User: How can a nanobody grip a mostly helical surface where greasy side chains lie among polar and charged ones? That is the problem at this site on a bacterial YdhG-like domain-containing protein.

Target: MTSSPLPDIVVPAYDKYPAAIREKLLNLREMILDTAASIPAVGPIEEALKWGQPSFLTAKSKSGTTIRIDQVRENQGQYALYVHCQTNLLDQFRELYPTEFTYSGNRAILFNEKDNLATHALQHCISLALTYHLKKKQL

Starting nanobody: QVQLVESGGALVQPGGSLRLSCAASGFTGFILIDRWYRQAPGKEREWVAGMLNVIDETSYEDSVKGRFTISRDDARNTVYLQMNSLKPEDTAVYYCNVKSLREYWGQGTQVTVSS

Modelled complex:
């Protein structure tokens, strides 16, 4: 069994999404969990709801910052990955991947269900969030 | 069509040095982790070295610490294992392993340390 079962606490949020959006958000979840599992320093991920949004916390290791995912209700077929707005992560993402994603403010990567994902770029962004507090000062 | 091709394995005398290479082709994008494993005759494959690319952190099995160095050339999409002060017990087939969205293995390169 390669995918992790959904914790009961997050099931209601996923059940409320339109089917196509739910599928995309579940794919994001699997990518987040697989990336975390590949990095021992991240340790176990706690899944929870924050403001009704599926959220991924490095609660035990404290290696990273919280990732949240959700639909974007204002635009049908749109969904998003959110990082904490007080981090510099979106600045890093824009520098690394200026054309691969659509960004909103200092906290969101925006997706449409019809788009092809730049999945290697997205894994990199996820790994940056999950290791945000592990990065050593750069000279 | 992803391929990992190891090279640099050879017969060397004890105390010698070798540099192994693992070139990735068919890869586009970020590689999360590079690793080297080895398998001596009659033994299980064992982890030797790893590099977590998101934070440039390296790690080594105790018996190779200070003698082996993992590194990466992003422009060539190639990972290296510099092996110094080689010993007969380092004799093995060396495999590169790459984790991105999926995990990939090379076919291996033979290193033999013998007088």
């Amino acid at each position: 069994m390669t995918s992790s079962p959904l914790p009961d606490i997050v099931v209601p949020a996923y059940d409320k999404y339109p089917a196509a959006i739910r599928e995309k958000l579940l794919n994001l979840r699997e990518m987040i969990l697989d990336t975390a599992a590949s990095i021992p320093a991240v340790g176990p991920i706690e899944e929870a709801l924050k403001w009704g949004q599926p959220s991924f916390l490095t609660a035990k290791s404290k290696s990273g910052t919280t990732i949240r995912i959700d639909q974007v209700r204002e635009n049908q077929g749109q969904y998003a990955l959110y990082v904490h707005c007080q981090t510099n992560l979106l600045d890093q993402f824009r520098e690394l991947y200026p054309t691969e994603f659509t960004y909103s403010g200092n906290r969101a990567i925006l997706f449409n269900e019809k788009d092809n994902l730049a999945t290697h770029a997205l894994q990199h962004c996820i790994s940056l969030a999950l290791t945000y507090h592990l990065k050593k000062k750069q000279l | 069509q992803v391929q990992l091709v190891e090279s640099g394995g050879a017969l060397v005398q004890p105390g010698g040095s070798l540099r192994l290479s693992c070139a990735a082709s068919g890869f586009t994008g970020f590689i999360l982790i590079d690793r080297w494993y080895r398998q001596a005759p009659g033994k299980e494959r064992e982890w030797v070295a790893g590099m977590l690319n998101v934070i440039d952190e390296t790690s080594y099995e105790d018996s190779v610490k200070g003698r082996f160095t993992i590194s990466r050339d992003d422009a060539r999409n190639t990972v290296y294992l510099q092996m110094n002060s080689l010993k007969p017990e380092d004799t093995a087939v060396y495999y590169c392993n790459v984790k991105s969205l999926r995990e990939y293995w090379g076919q291996g390169t033979q290193v033999t340390v013998s007088s």

Advisor: It has to cover the greasy patches without stranding polar groups. Every structure and binding verdict here comes from prediction, not measurement. Numbering is sequential along each chain, not an antibody scheme.

User: What do I33N and S100I do together? In the nanobody, CDR1's I33 rests against target S38, and CDR3's S100 makes a backbone hydrogen bond with target Q123.

Advisor: The pair ranks lower than the start. N33 hydrogen-bonds to the S38 backbone, while I100 keeps the Q123 bond and leans on target H120. These contacts don't explain the drop, and neither substitution can be blamed individually.

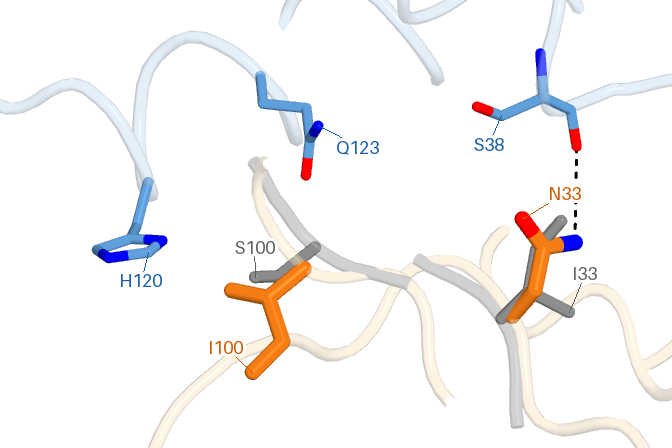
S100I and I33N near target S38, H120 and Q123, with old side chains gray, new ones orange and target residues blue. Dashes in these pictures mark polar contacts in a single prediction; some don't hold up in repeat predictions, and the text doesn't count them.

User: And T28L in CDR1, where threonine has a backbone hydrogen bond with target H120?

Advisor: It ranks higher and becomes the best design so far. L28 keeps that bond, and nanobody L101 gains a backbone hydrogen bond with target Q123. Leucine adds no contact itself, so the benefit may come from how the loops settle.

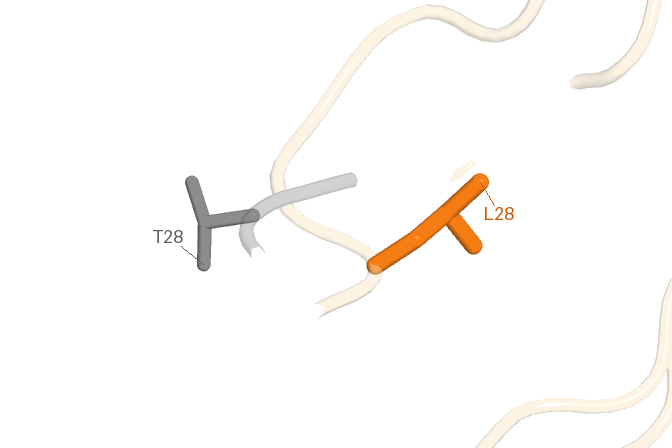
T28L, with the old binder laid onto the new pose and no target residue close enough to draw.

User: D56 in CDR2 has no steady contact with the target. What about D56G?

Advisor: By the model, it is far less likely to bind, and no reliable pose emerges. The aspartate may help shape CDR2.

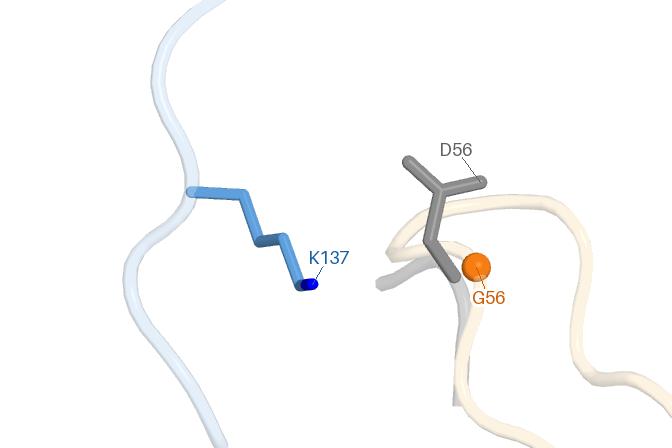
D56G laid onto the earlier design's pose, near target K137.

User: Next door, I55 lies against target L134 and K135. How does I55L fare?

Advisor: It ranks about the same and is not kept. L55 retains those contacts and reaches target T131, but nanobody V54 loses T131 and L101 loses its Q123 bond. Gains and losses may cancel.

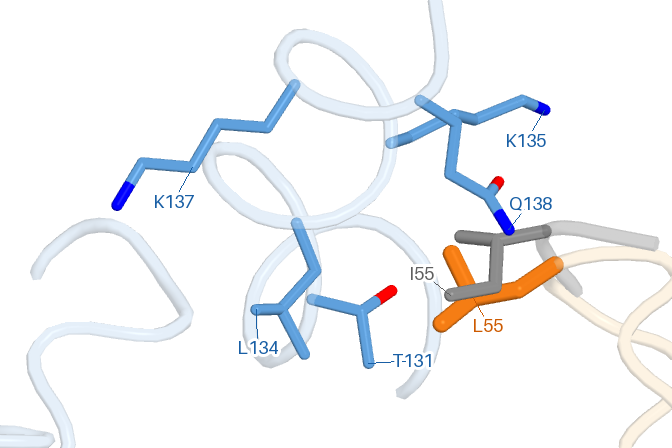
I55L near target T131, L134 and K135.

User: What about R35H with S100T? CDR1's R35 grazes target S38, and S100 has its backbone bond with Q123.

Advisor: This variant is predicted to bind worse. H35 makes no lasting contact, and although T100 keeps its bond to Q123, nanobody L101 loses its own. CDR3 may shift, but either substitution could be responsible.

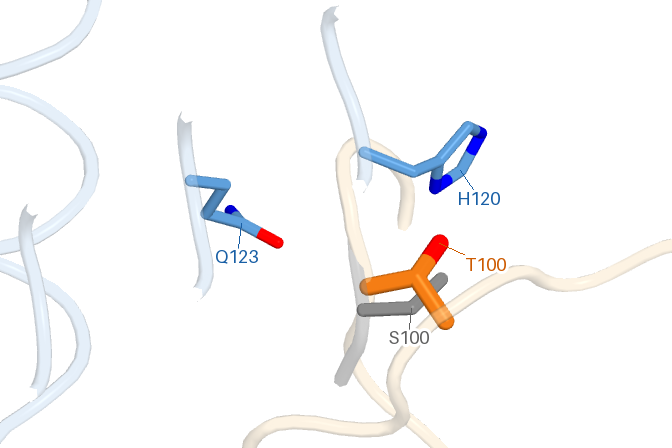
S100T beside target H120 and Q123.

User: Suppose L52V and L101V come together. CDR2's L52 sits on target I39, while CDR3's L101 covers T119, H120 and Q123, with a backbone bond to the last.

Advisor: The pair ranks higher, so both join T28L in the best design so far. V52 only brushes I39, V101 keeps just T119 and H120, and nanobody I55 gains target T131. Smaller side chains may let the loops seat better, though the credit can't be divided.

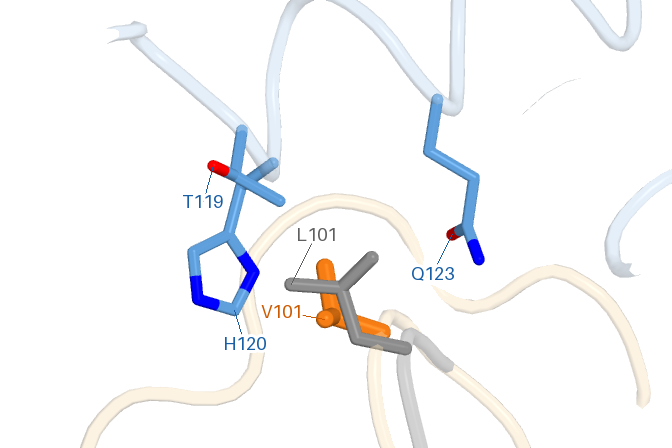
L101V beside target T119, H120 and Q123.

User: How about D56L, at the aspartate with no steady target contact?

Advisor: It ranks far lower. Leucine finds no stable contact either. Since glycine also fares badly, aspartate's charge or its influence on the loop probably matters, though the contacts can't show how.

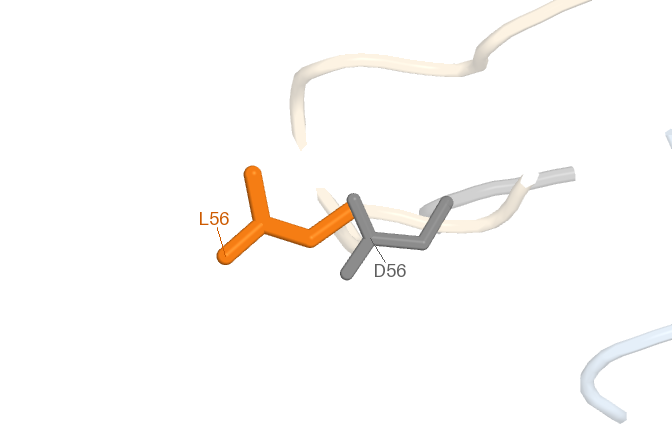
D56L, with no target residue close enough to draw.

User: What follows from G29A with I55V? CDR1's G29 skims target H120, and I55 now rests on T131 and L134.

Advisor: Predicted binding is much worse, and the model cannot place the nanobody with confidence. Alanine might strain a turn that needs glycine, or valine might fall short of the target helix.

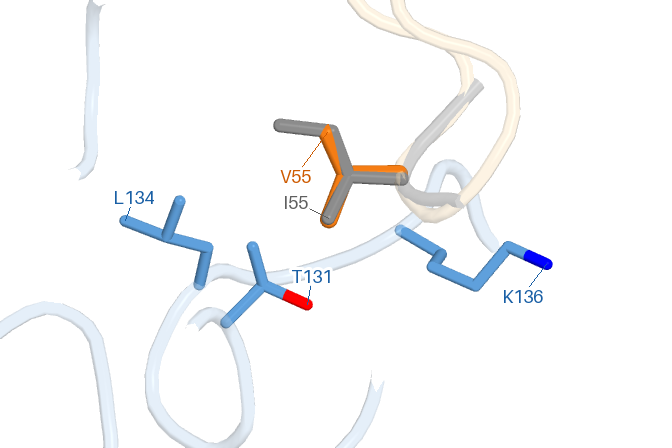
I55V near target T131 and L134.

User: And S100I alone, replacing the serine whose backbone bonds with target Q123?

Advisor: That design is far less likely to bind, by the model. I100 contacts H120 but loses the Q123 bond. Nanobody I33 gains S38, while L28 loses its H120 bond, L32 leaves T35 and V54 leaves T131. The bulkier side chain seems to disturb the wider fit.

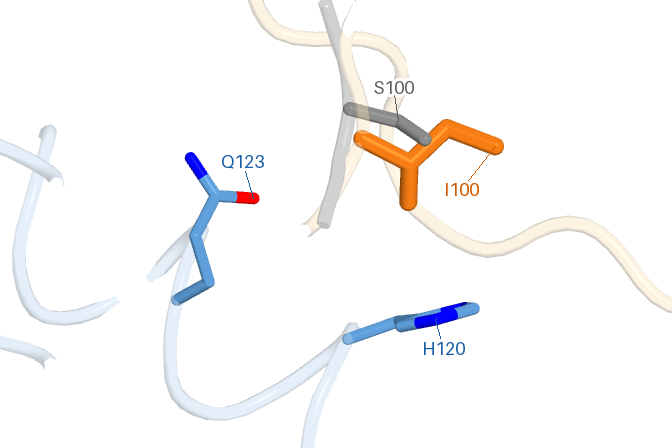
S100I beside target H120 and Q123.

User: Take I33L with I55F. I33 now lightly touches target S38, I39 and P40, and I55 lies on T131 and L134.

Advisor: They rank far lower, with no trustworthy pose. Both positions stay hydrophobic, so shape is a plausible cause, at either or both.

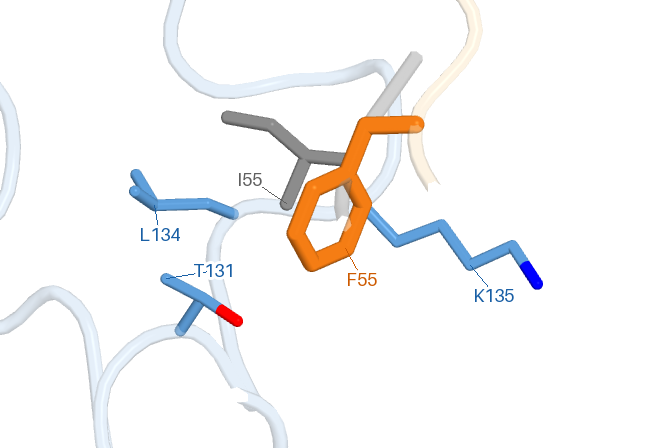
I55F laid onto the earlier design's pose, near target T131, L134 and K135.

User: CDR3's K99 forms a salt bridge with target D34 and rests on S38, while S100 bonds with Q123. What do K99H and S100N do?

Advisor: Together they are predicted to bind much worse. H99 loses the bridge and only grazes S38, while N100 keeps the Q123 bond and meets H120. Nanobody L28 loses its H120 bond, and V54 loses T131. Histidine, shorter and mostly neutral, is a likely cause, but it isn't isolated.

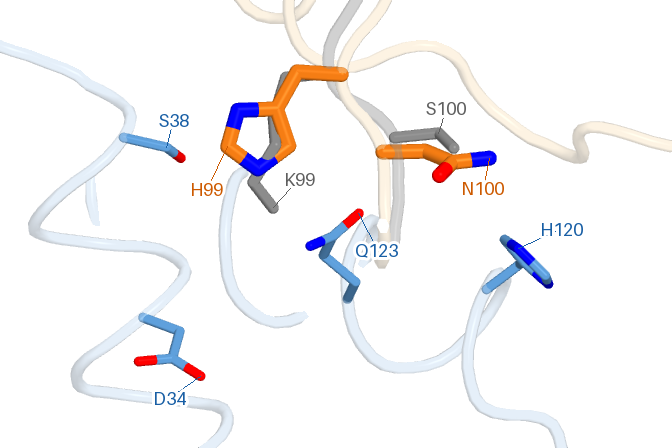
K99H and S100N near target D34, S38, H120 and Q123.

User: F27 in CDR1 lies against target H120. What about F27Y?

Advisor: Tyrosine ranks lower. Its ring still meets H120, so the contacts offer no explanation.

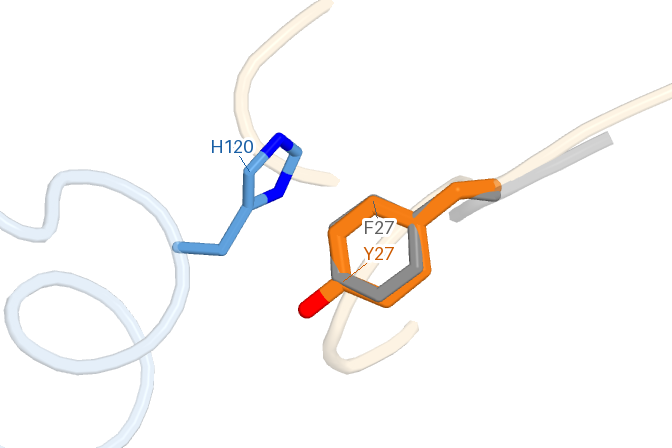
F27Y beside target H120.

User: And K99F, at the lysine that pairs with target D34 and touches S38?

Advisor: The model makes it far less likely to bind. F99 keeps S38 but cannot form the salt bridge. Nanobody L32 trades T35 for S127, I33 settles on S38, and S100 swaps its Q123 bond for one with H120. Like the histidine variant, this suggests D34 needs a positive partner.

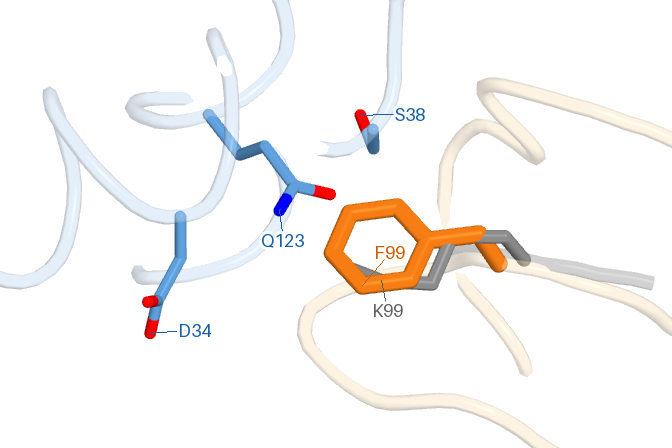
K99F near target D34, S38 and Q123.

User: How do G29N and I33K fare? G29 is in slight contact with target H120, and I33 with S38, I39 and P40.

Advisor: They rank far lower and yield no dependable pose. Both variants replacing G29 lose the pose, which hints that glycine matters, but each carries another substitution, and lysine may itself fit poorly here.

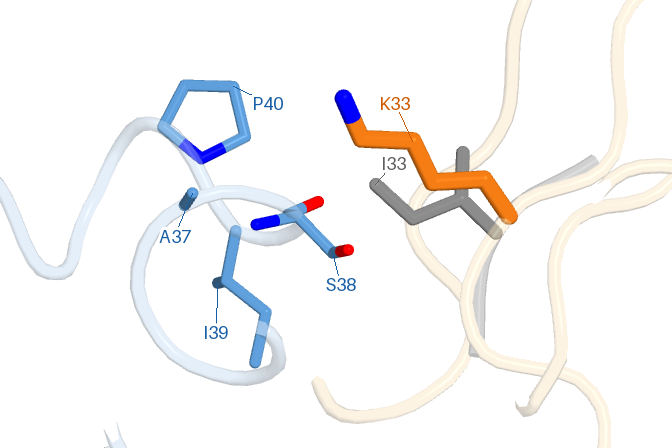
I33K near target S38, I39 and P40.

User: What about I33N alone, replacing the isoleucine that brushes those same residues?

Advisor: It is predicted to bind better and is carried forward. N33 hydrogen-bonds to the target's S38 backbone, though nanobody K99 no longer rests on S38. A directed bond probably serves better than loose greasy contact. This also points to S100I in the first trial's drop, although the background differs.

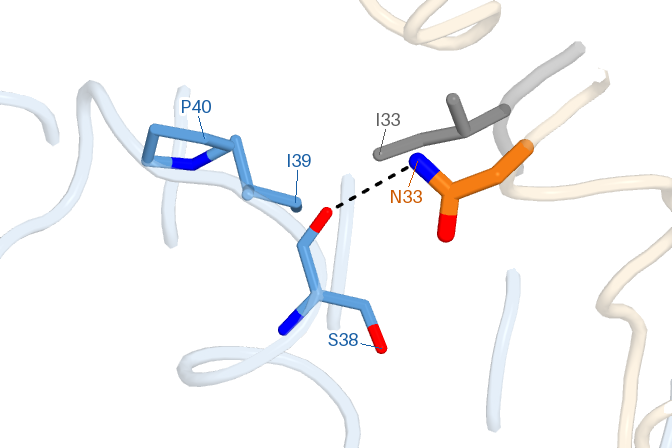
I33N beside target S38, I39 and P40.

User: And V54Q with E57R in CDR2? V54 sits on target S127 and L128, and E57 just reaches A41.

Advisor: The pair ranks far lower. Q54 keeps those contacts and adds a hydrogen bond to S127, while R57 skims A41 and L134. Burying an amide beside L128 or reversing the charge at 57 could outweigh the new bond.

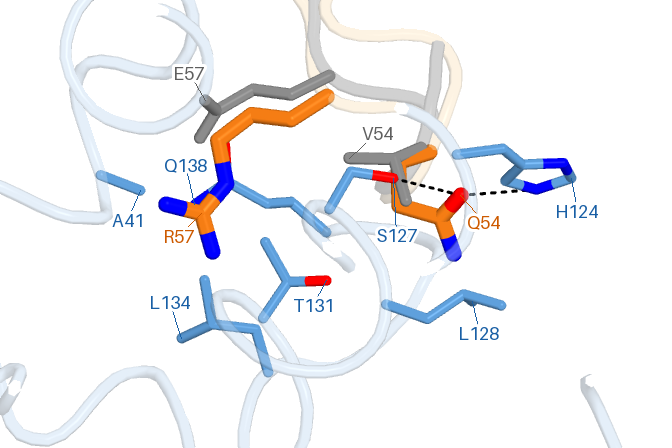
V54Q and E57R near target A41, S127, L128 and L134.

User: Which design comes out best overall?

Advisor: The one carrying T28L, I33N, L52V and L101V, which ranks far higher than the start and has a confidently predicted interface.

Final nanobody: QVQLVESGGALVQPGGSLRLSCAASGFLGFILNDRWYRQAPGKEREWVAGMVNVIDETSYEDSVKGRFTISRDDARNTVYLQMNSLKPEDTAVYYCNVKSVREYWGQGTQVTVSS

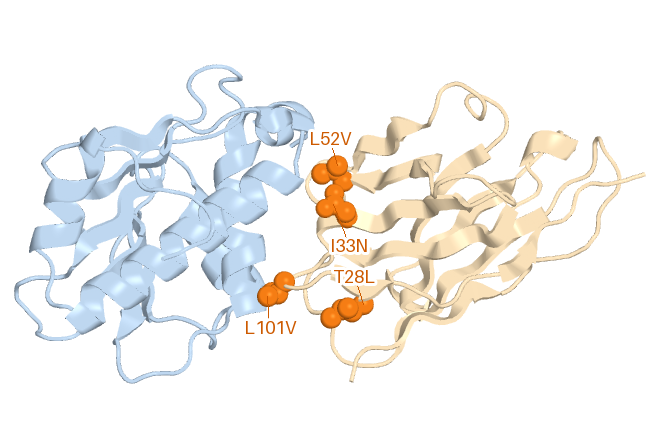
The whole final complex, with the target pale blue, the binder pale orange and side chains that differ from the start as orange spheres.

User: So what does this target want from a binder?

Advisor: The predictions favor hydrophobic cover with well-placed polar anchors. In CDR1, F27 and F30 lie on target H120 and H124, and L32 on T35, S38 and I39. In CDR2, aliphatic side chains suit the surface: V52 on I39, V54 on S127 and L128, and isoleucine or leucine at 55 on T131 and L134. In CDR3, V101 covers T119, H120 and Q123.

The favored anchors are a positive K99 for target D34, N33 for the S38 backbone, and a small S100, whose backbone joins V101's in bonding with Q123. The model also prefers L28 and D56, for reasons that appear indirect.

The predictions argue against losing the charge at 99, replacing D56, or putting isoleucine at 100 or tyrosine at 27. Changing G29, resizing I55 and altering V54 or E57 also look risky, though that evidence comes only from paired substitutions.